How does a small protein grip a surface that is part greasy, part charged and part bare backbone? This site on the ribonuclease VapC from Micrococcales offered a helix with hydrophobic and charged side chains, next to a loop with exposed peptide groups. A binder had to cover the nonpolar patches while replacing the hydrogen bonds that polar groups would otherwise make with water.

The target sequence: MDYPVILLDTNVLIAPPAVWPAGAVLGSSIISLAELQHGIRSSASEEIRRNRVHRLAVWRELMDWILFDEHAAESYGELAARVKRLRPQHARSKDIMIAAQAHSLGIPLMTRNARDFEWVEDVVEILEAGD

The starting minibinder, 94 residues long: MKKYSKEEEEVKKKIEKYDKEIEKIRKESKDNEELLEKVKKYLEKEGVEFKVKKNEEVIILILFLPEGEWKIVYVLDKEDDTKVYYILSNIKIK

In silico complex, binder last:
């Protein structure tokens, strides 16, 4: 019934849906913070950079960043081994780390592209963000 | 094309009104302190529930429409055109 915390993939932070599961509490990976910081510094123009800075500043005020701790590292080992066996086309290292965080915490992971996480959907609940 | 719910369309119409008035206030204000104070007075007069969050980088204004179902997020900055950064429903913010 409750979604006490939903872990957000980076693409959800960039393009959030307007409608969310009722009563959702949002959290994001520290890995996503790193990706967003890279995007700011790689911006093609000052206008784009300023917009990205403002958008990130809002997220920093609305939710907390989930650290990659020892339990996430244990889950990473398991999930990375699974990726090596399955050799999926879409498993980036950052995706494995984020999925490991969700797996270690037993919380759902929301993404705009559930295909990126098909390899893990039996052990991590994947929520696809709406438009 | 995604179809919007009737509630979302009504929220967007209210946003158009608030965008216009907040932008007018921004142009009339000399700095961020005046901008924030005048926007707060406008929203209070309109009966709009809102919350302000500040850090060293930004002044964030969150409107709760109607009564918290929809959260409309602005960044107030005298030097930057008024625009909505996020439209969010159903979530709890910290």
């Amino acid at each position: 019934m409750d979604y006490p915390v939903i872990l957000l993939d980076t693409n959800v932070l960039i393009a959030p849906p307007a409608v969310w599961p009722a009563g959702a509490v949002l959290g994001s990976s520290i890995i996503s913070l790193a990706e967003l910081q890279h995007g700011i510094r790689s911006s093609a123009s000052e206008e784009i950079r300023r917009n990205r800075v403002h958008r990130l500043a809002v997220w920093r005020e609305l939710m907390d960043w989930i650290l990659f701790d020892e339990h996430a590292a244990e889950s990473y080992g398991e999930l990375a081994a699974r990726v090596k066996r399955l050799r999926p086309q879409h498993a980036r290292s950052k995706d494995i780390m984020i999925a490991a965080q969700a797996h270690s915490l037993g919380i759902p992971l929301m993404t705009r592209n559930a295909r990126d996480f098909e390899w893990v959907e039996d052990v991590v609940e994947i929520l696809e963000a709406g438009d | 094309m995604k179809k919007y719910s009737k509630e979302e369309e009504e929220v967007k119409k209210k946003i158009e009104k608030y965008d216009k008035e907040i932008e007018k206030i921004r142009k009339e204000s000399k700095d961020n302190e005046e901008l924030l104070e005048k926007v707060k007075k406008y929203l209070e007069k309109e009966g709009v529930e809102f919350k302000v969050k500040k850090n060293e980088e930004v002044i964030i204004l969150i409107l709760f429409l109607p009564e918290g179902e929809w959260k409309i997020v602005y960044v107030l900055d005298k030097e930057d055109d008024t625009k909505v950064y996020y439209i969010l429903s159903n979530i709890k913010i910290k």

All structures and outcomes here were computed, not measured, with each effect inferred by comparing predicted interfaces. Every design was built on the best design so far and judged against it, and only improvements were carried forward. Swaps were always in the binder.

The first design combined K to E at position 2 with S to P at position 89. K2 had grazed target D131, while S89, in the binder's fourth strand, hydrogen-bonded to the backbone of target A18. Predicted affinity decreased. E2 made no steady contact, and P89 only brushed target G23. Proline lacks a backbone NH and suits strand pairing poorly, a plausible cause, though the swaps were not separated here.

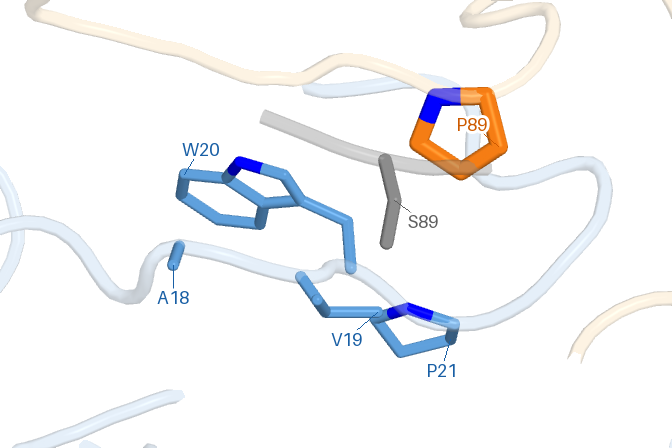
S to P at position 89 near target A18, V19, W20 and P21, with the old side chain gray, the new one orange and target residues blue. Throughout, dashed lines are the polar contacts of just the one model drawn; only those that persist from model to model count as bonds in the text.

Next came E to L at position 8, in the binder's first helix, where the glutamate had just reached target A18. The swap was predicted to strengthen binding and was kept. L8 packed against A18, and binder S89 gained a hydrogen bond to the backbone of target W20. Leucine was probably a better neighbor for alanine's methyl group than a carboxylate had been.

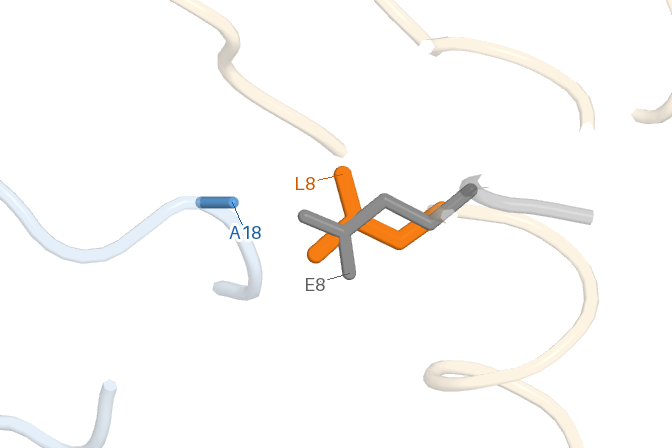
E to L at position 8, beside target A18.

Three swaps followed together: K to L at position 53, D to G at position 77 and D to N at position 80. K53 had hydrogen-bonded to the backbone of target E61, D77 had skimmed target H54, and D80 had formed a salt bridge with target R50. This was a far poorer predicted binder. It could not be placed reliably on the target, so blaming the loss of those charged groups remained a guess.

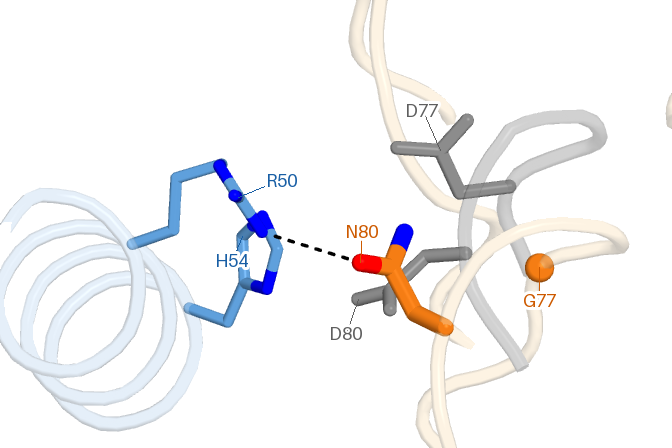
D to N at position 80 and D to G at position 77, with target R50 and H54.

V to L at position 75 enlarged a third-strand residue that rested against target H54. The predicted effect was negative. L75 still met H54, but binder V58 lost its contact with that histidine, and binder V73 parted from target V58. The longer side chain may have disturbed the close fit between sheet and helix.

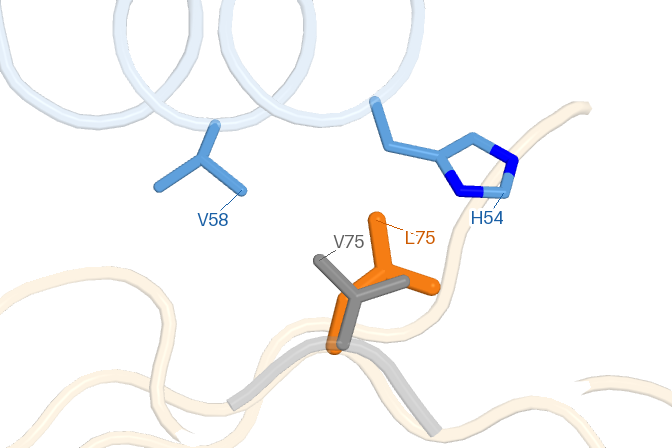
V to L at position 75, with target H54 and V58.

K to Q at position 53 took the charge off the first-strand residue that hydrogen-bonded to the backbone of target E61. The swap was expected to hurt. Q53 lay against E61 without that bond, suggesting that lysine's reach or positive charge mattered beside this acidic residue.

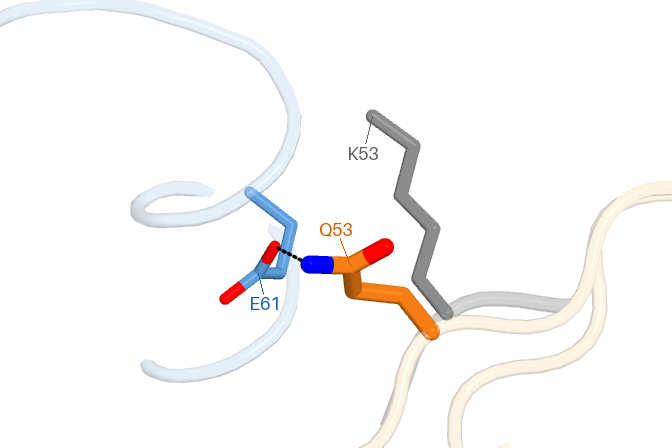
K to Q at position 53, beside target E61.

L to Y at position 8 put an aromatic ring where leucine had touched target A18. Predicted affinity was essentially unchanged, and leucine stayed. Y8 packed on the same alanine, which apparently had little more surface to offer a larger partner.

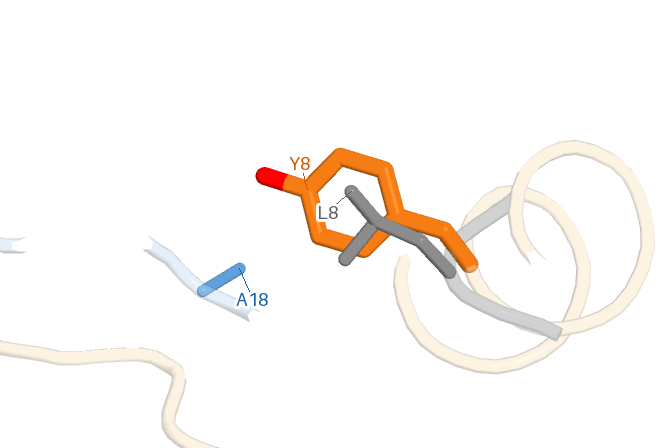
L to Y at position 8, beside target A18.

Another design made three conservative swaps: I to V at position 62, D to E at position 80 and K to R at position 94. I62 had lightly touched target L62, and D80 had paired with target R50. K94, at the binder's C-terminus, had lain along target R60 to M63 and formed a salt bridge with target D64. Predicted affinity fell sharply. V62 had no steady contact, and although both salt bridges survived, R94 lost the lysine's packing and hydrogen bonds. Preserving charge was seemingly not enough.

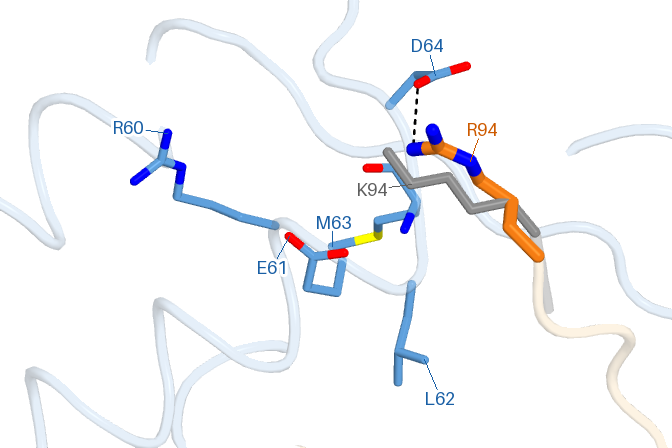
K to R at position 94, with target R60 through D64.

W to F at position 70 was paired with I to G at position 91. W70 had contacted target A18, and I91, in the binder's tail, had nestled against target W20 and L26. The pair was predicted to weaken binding greatly. The binder shifted, F70 found no steady partner, and G91 only grazed target V25. Glycine probably removed a hydrophobic anchor and loosened the tail, though the smaller ring may also have contributed.

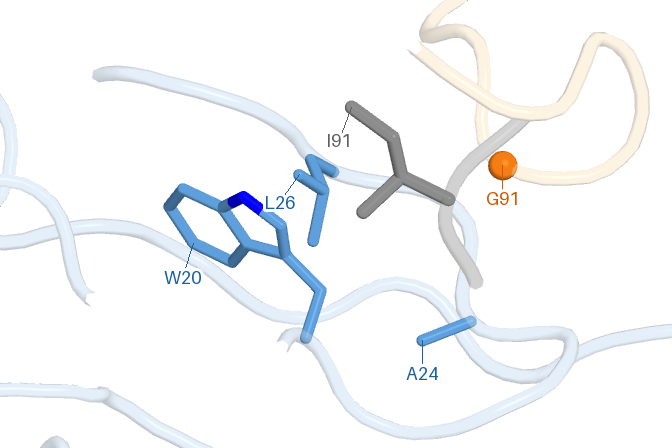
I to G at position 91, with target W20, A24 and L26.

The next design joined N to T at position 55 with Y to R at position 86. N55 had only skimmed target E61. Y86, in the fourth strand, had sat among target P16, R55, V58 and W59, hydrogen-bonding to W59 and the R55 backbone. The predicted effect was strongly negative, and no trustworthy pose emerged. Putting a charge into that largely nonpolar pocket was the likelier culprit.

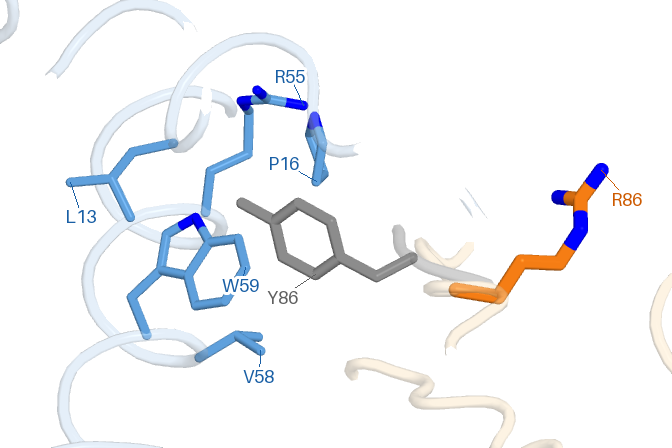
Y to R at position 86, laid onto the earlier pose, with target L13, P16, R55, V58 and W59.

F to L at position 64, I to L at position 87 and S to P at position 89 came together. F64 had no steady target contact, I87 had brushed target P17 and A18, and S89 had bonded to the backbone of target A18 and W20. The result was a much poorer predicted binder. In a shifted pose, P89 leaned on W20 without those hydrogen bonds, while the new leucines made little or no contact. Suspicion again fell on proline.

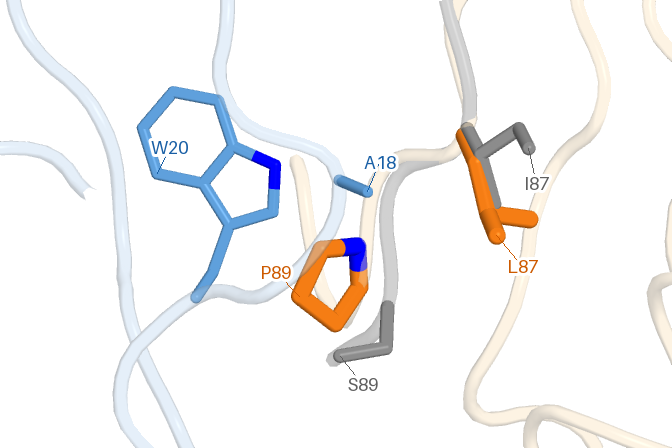
S to P at position 89 and I to L at position 87 near target A18 and W20, with the old binder laid onto the new pose.

I to Y at position 93 altered a tail residue that packed against target L62. This single swap was expected to hurt badly. With no reliable pose there were no new contacts to inspect, but a bulky ring with a polar tip may not have fitted where isoleucine had.

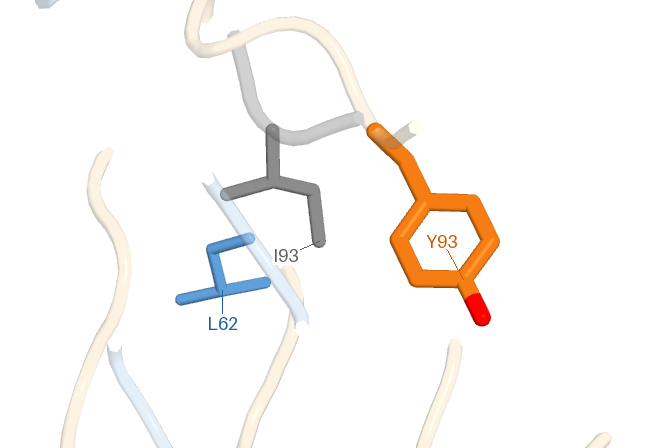
I to Y at position 93, beside target L62.

Then came I to K at position 60, V to A at position 73 and K to Y at position 92. I60 and V73 had both covered target V58, with I60 also meeting target E61. K92 had packed on target G23 and V25 and paired backbones with target A24. Predicted affinity decreased steeply. The binder adopted a different pose, in which K60 and A73 made only glancing contacts and Y92 no steady one. Stripping the hydrophobic cover from target V58 could explain part of this.

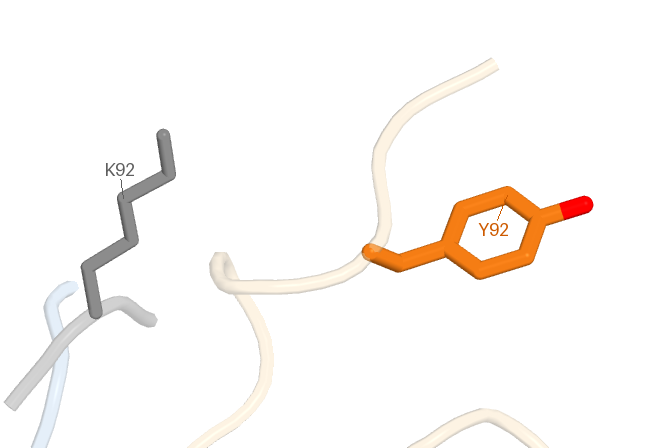
K to Y at position 92, with the old binder laid onto the new pose and no target residue close enough to draw.

L to Y at position 8 returned, alongside L to F at position 88 and K to A at position 94. L8 had touched target A18, L88 target W20, and K94 the target stretch from R60 to D64. Binding was predicted to weaken substantially. F88 reached both target W20 and W59, but Y8 and A94 had no steady contacts. Since Y8 alone had been neutral, the lost lysine was a reasonable suspect, although crowding by F88 could not be excluded.

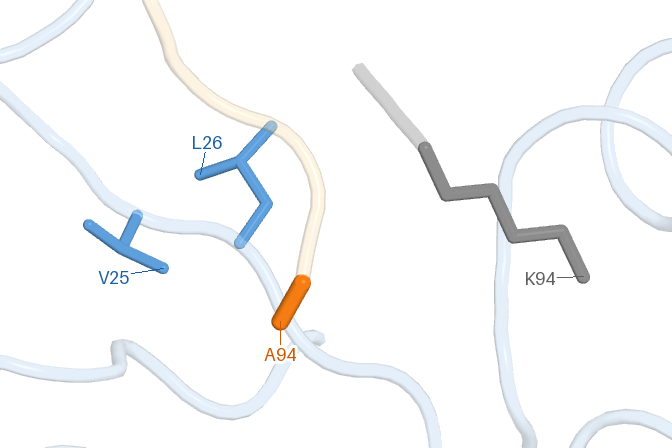
K to A at position 94 near target V25 and L26, with the old binder laid onto the new pose.

Another design combined D to P at position 80 with K to R at positions 92 and 94. D80 had paired with target R50, while the lysines had held the tail against target G23 to V25 and R60 to D64. The predicted effect was heavily negative. P80 lost the salt bridge, though binder D77 took it up. R92 moved to target Y3, and R94 again kept only its bridge to target D64. Arginine's broad head group may have suited the tail's fit less well.

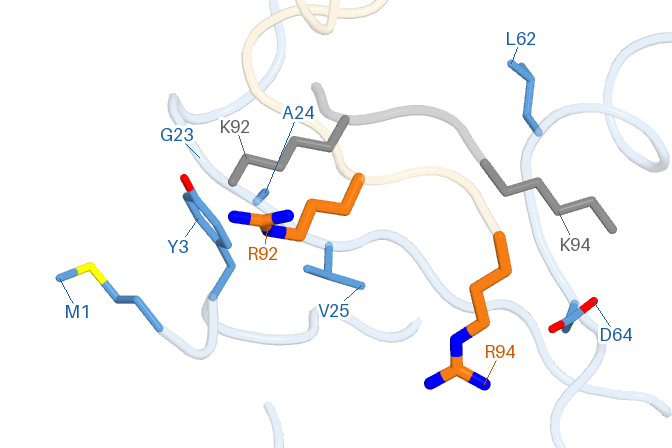
K to R at positions 92 and 94, with target residues including Y3, G23, V25 and D64.

G offered the smallest possible residue opposite target A18, and L to G at position 8 removed the side chain that had packed there. Predicted affinity decreased. G8 made no steady contact, and binder S89, K92 and K94 each lost an interaction. Both the missing nonpolar surface and glycine's tendency to destabilize helices could have contributed.

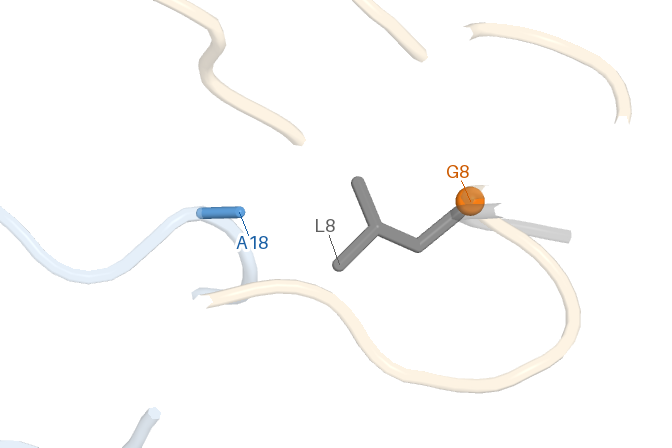
L to G at position 8, beside target A18.

I to W at position 60 and Y to A at position 86 added a ring system in one place and removed one in another. I60 had lain on target V58 and E61, and Y86 among target P16, R55, V58 and W59. This made a far poorer predicted binder, whose placement was uncertain. Alanine presumably left the pocket empty, and tryptophan may have crowded the helix.

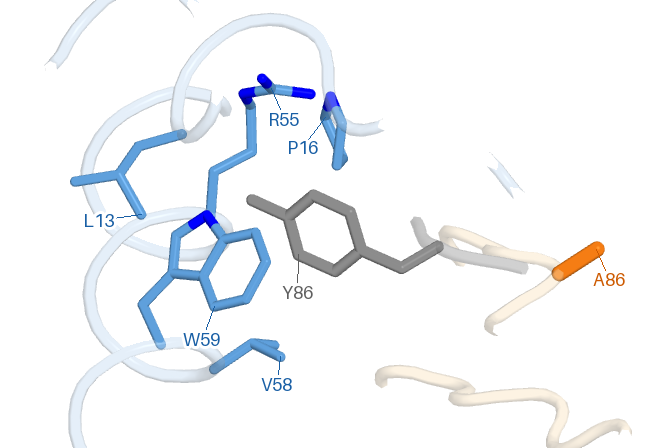
Y to A at position 86, laid onto the earlier pose, with target L13, P16, R55, V58 and W59.

S to P at position 89 was then tried alone, replacing the serine bonded to the backbone of target A18 and W20. Predicted affinity dropped sharply. P89 rested on W20 but made none of those bonds, and neighboring binder N90 lost its own hold on W20. Proline was therefore enough to do the damage, most likely by interrupting backbone pairing with the target loop.

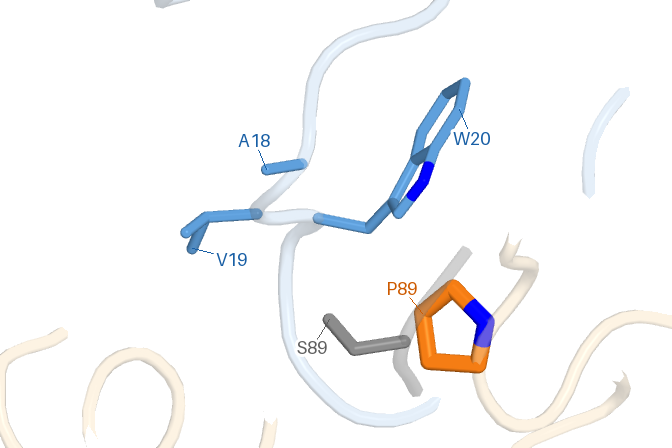
S to P at position 89, with target A18, V19 and W20.

V to F at position 58 came with S to K at position 89. Binder V58, in a loop, had packed on target H54 and A57, while S89 had bonded to target A18 and W20. The pair was expected to help, and both swaps were kept. F58 extended its packing to target V53, and K89 paired backbones with both A18 and W20, although binder L8 and W70 lost their packing on A18. Wider coverage of the helix, better pairing with the loop, or both could account for the gain.

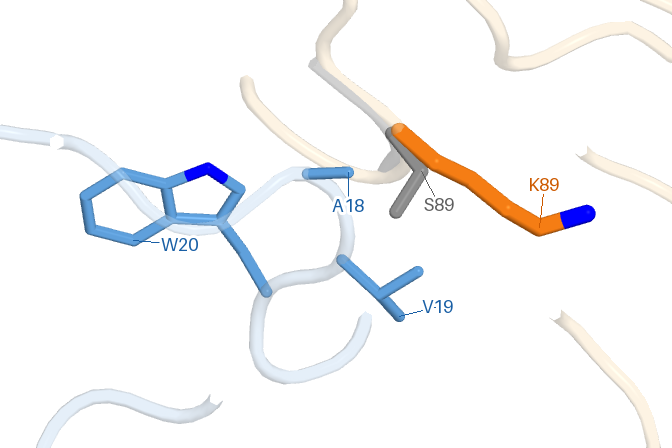
S to K at position 89, with target A18, V19 and W20.

Onto that design went K to I at position 40, N to Y at position 55 and K to L at position 71. Neither lysine had a steady target contact, and N55 had only brushed target A57 and E61. Predicted affinity increased, and all three were retained. Y55 packed on A57 and hydrogen-bonded to E61, L71 grazed target L62, and I40 made no steady contact. Binder K51 gained a salt bridge to target E61, while binder K94 lost some packing. Tyrosine's ring and hydroxyl plausibly suited this mixed patch, but its contribution was not isolated.

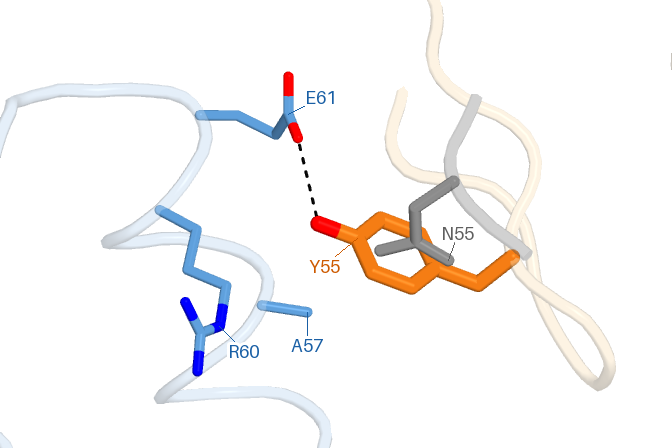
N to Y at position 55, with target A57, R60 and E61.

That design was the best overall, carrying L8, I40, Y55, F58, L71 and K89. It was a far better predicted binder than the start, with a confidently modelled interface.

Its sequence: MKKYSKELEEVKKKIEKYDKEIEKIRKESKDNEELLEKVIKYLEKEGVEFKVKKYEEFIILILFLPEGEWLIVYVLDKEDDTKVYYILKNIKIK

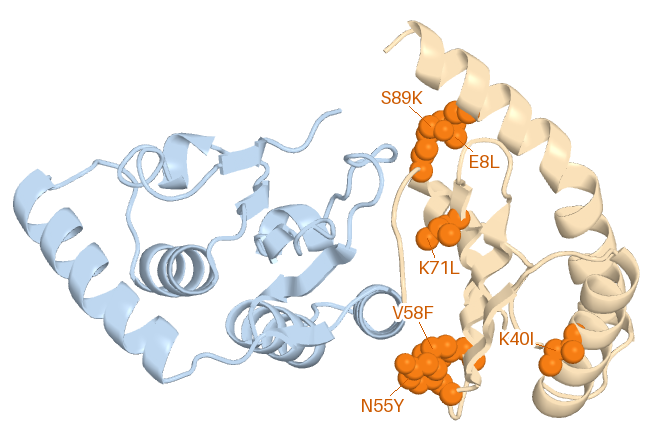
The final complex, with the target pale blue, the binder pale orange and side chains that differ from the start as orange spheres.

Along the target helix, the predictions favored compact hydrophobic residues in the binder's sheet and aromatic ones in the adjoining loop. Binder I60, V73 and V75 covered target H54, A57 and V58, with binder Y55, F58 and Y85 extending that cover. Binder Y86 filled the pocket by target P16 and W59, and binder K51 and K53 met the acidic target E61.

Along the target loop, they favored backbone hydrogen bonds from binder positions 89, 90 and 92. Serine or lysine could serve at position 89. The binder's tail did best with isoleucines at 91 and 93, against target W20, L26 and L62, and lysine at 94 beside target D64. At binder position 8, leucine or tyrosine outperformed glutamate or glycine, although that packing did not persist in the final design.

The clearest things to avoid in the binder were proline at 89 and tyrosine at 93, followed by leucine at 75 and glutamine at 53. Replacing binder Y86, I91 or K94 also went with large predicted losses, though always in the company of other swaps.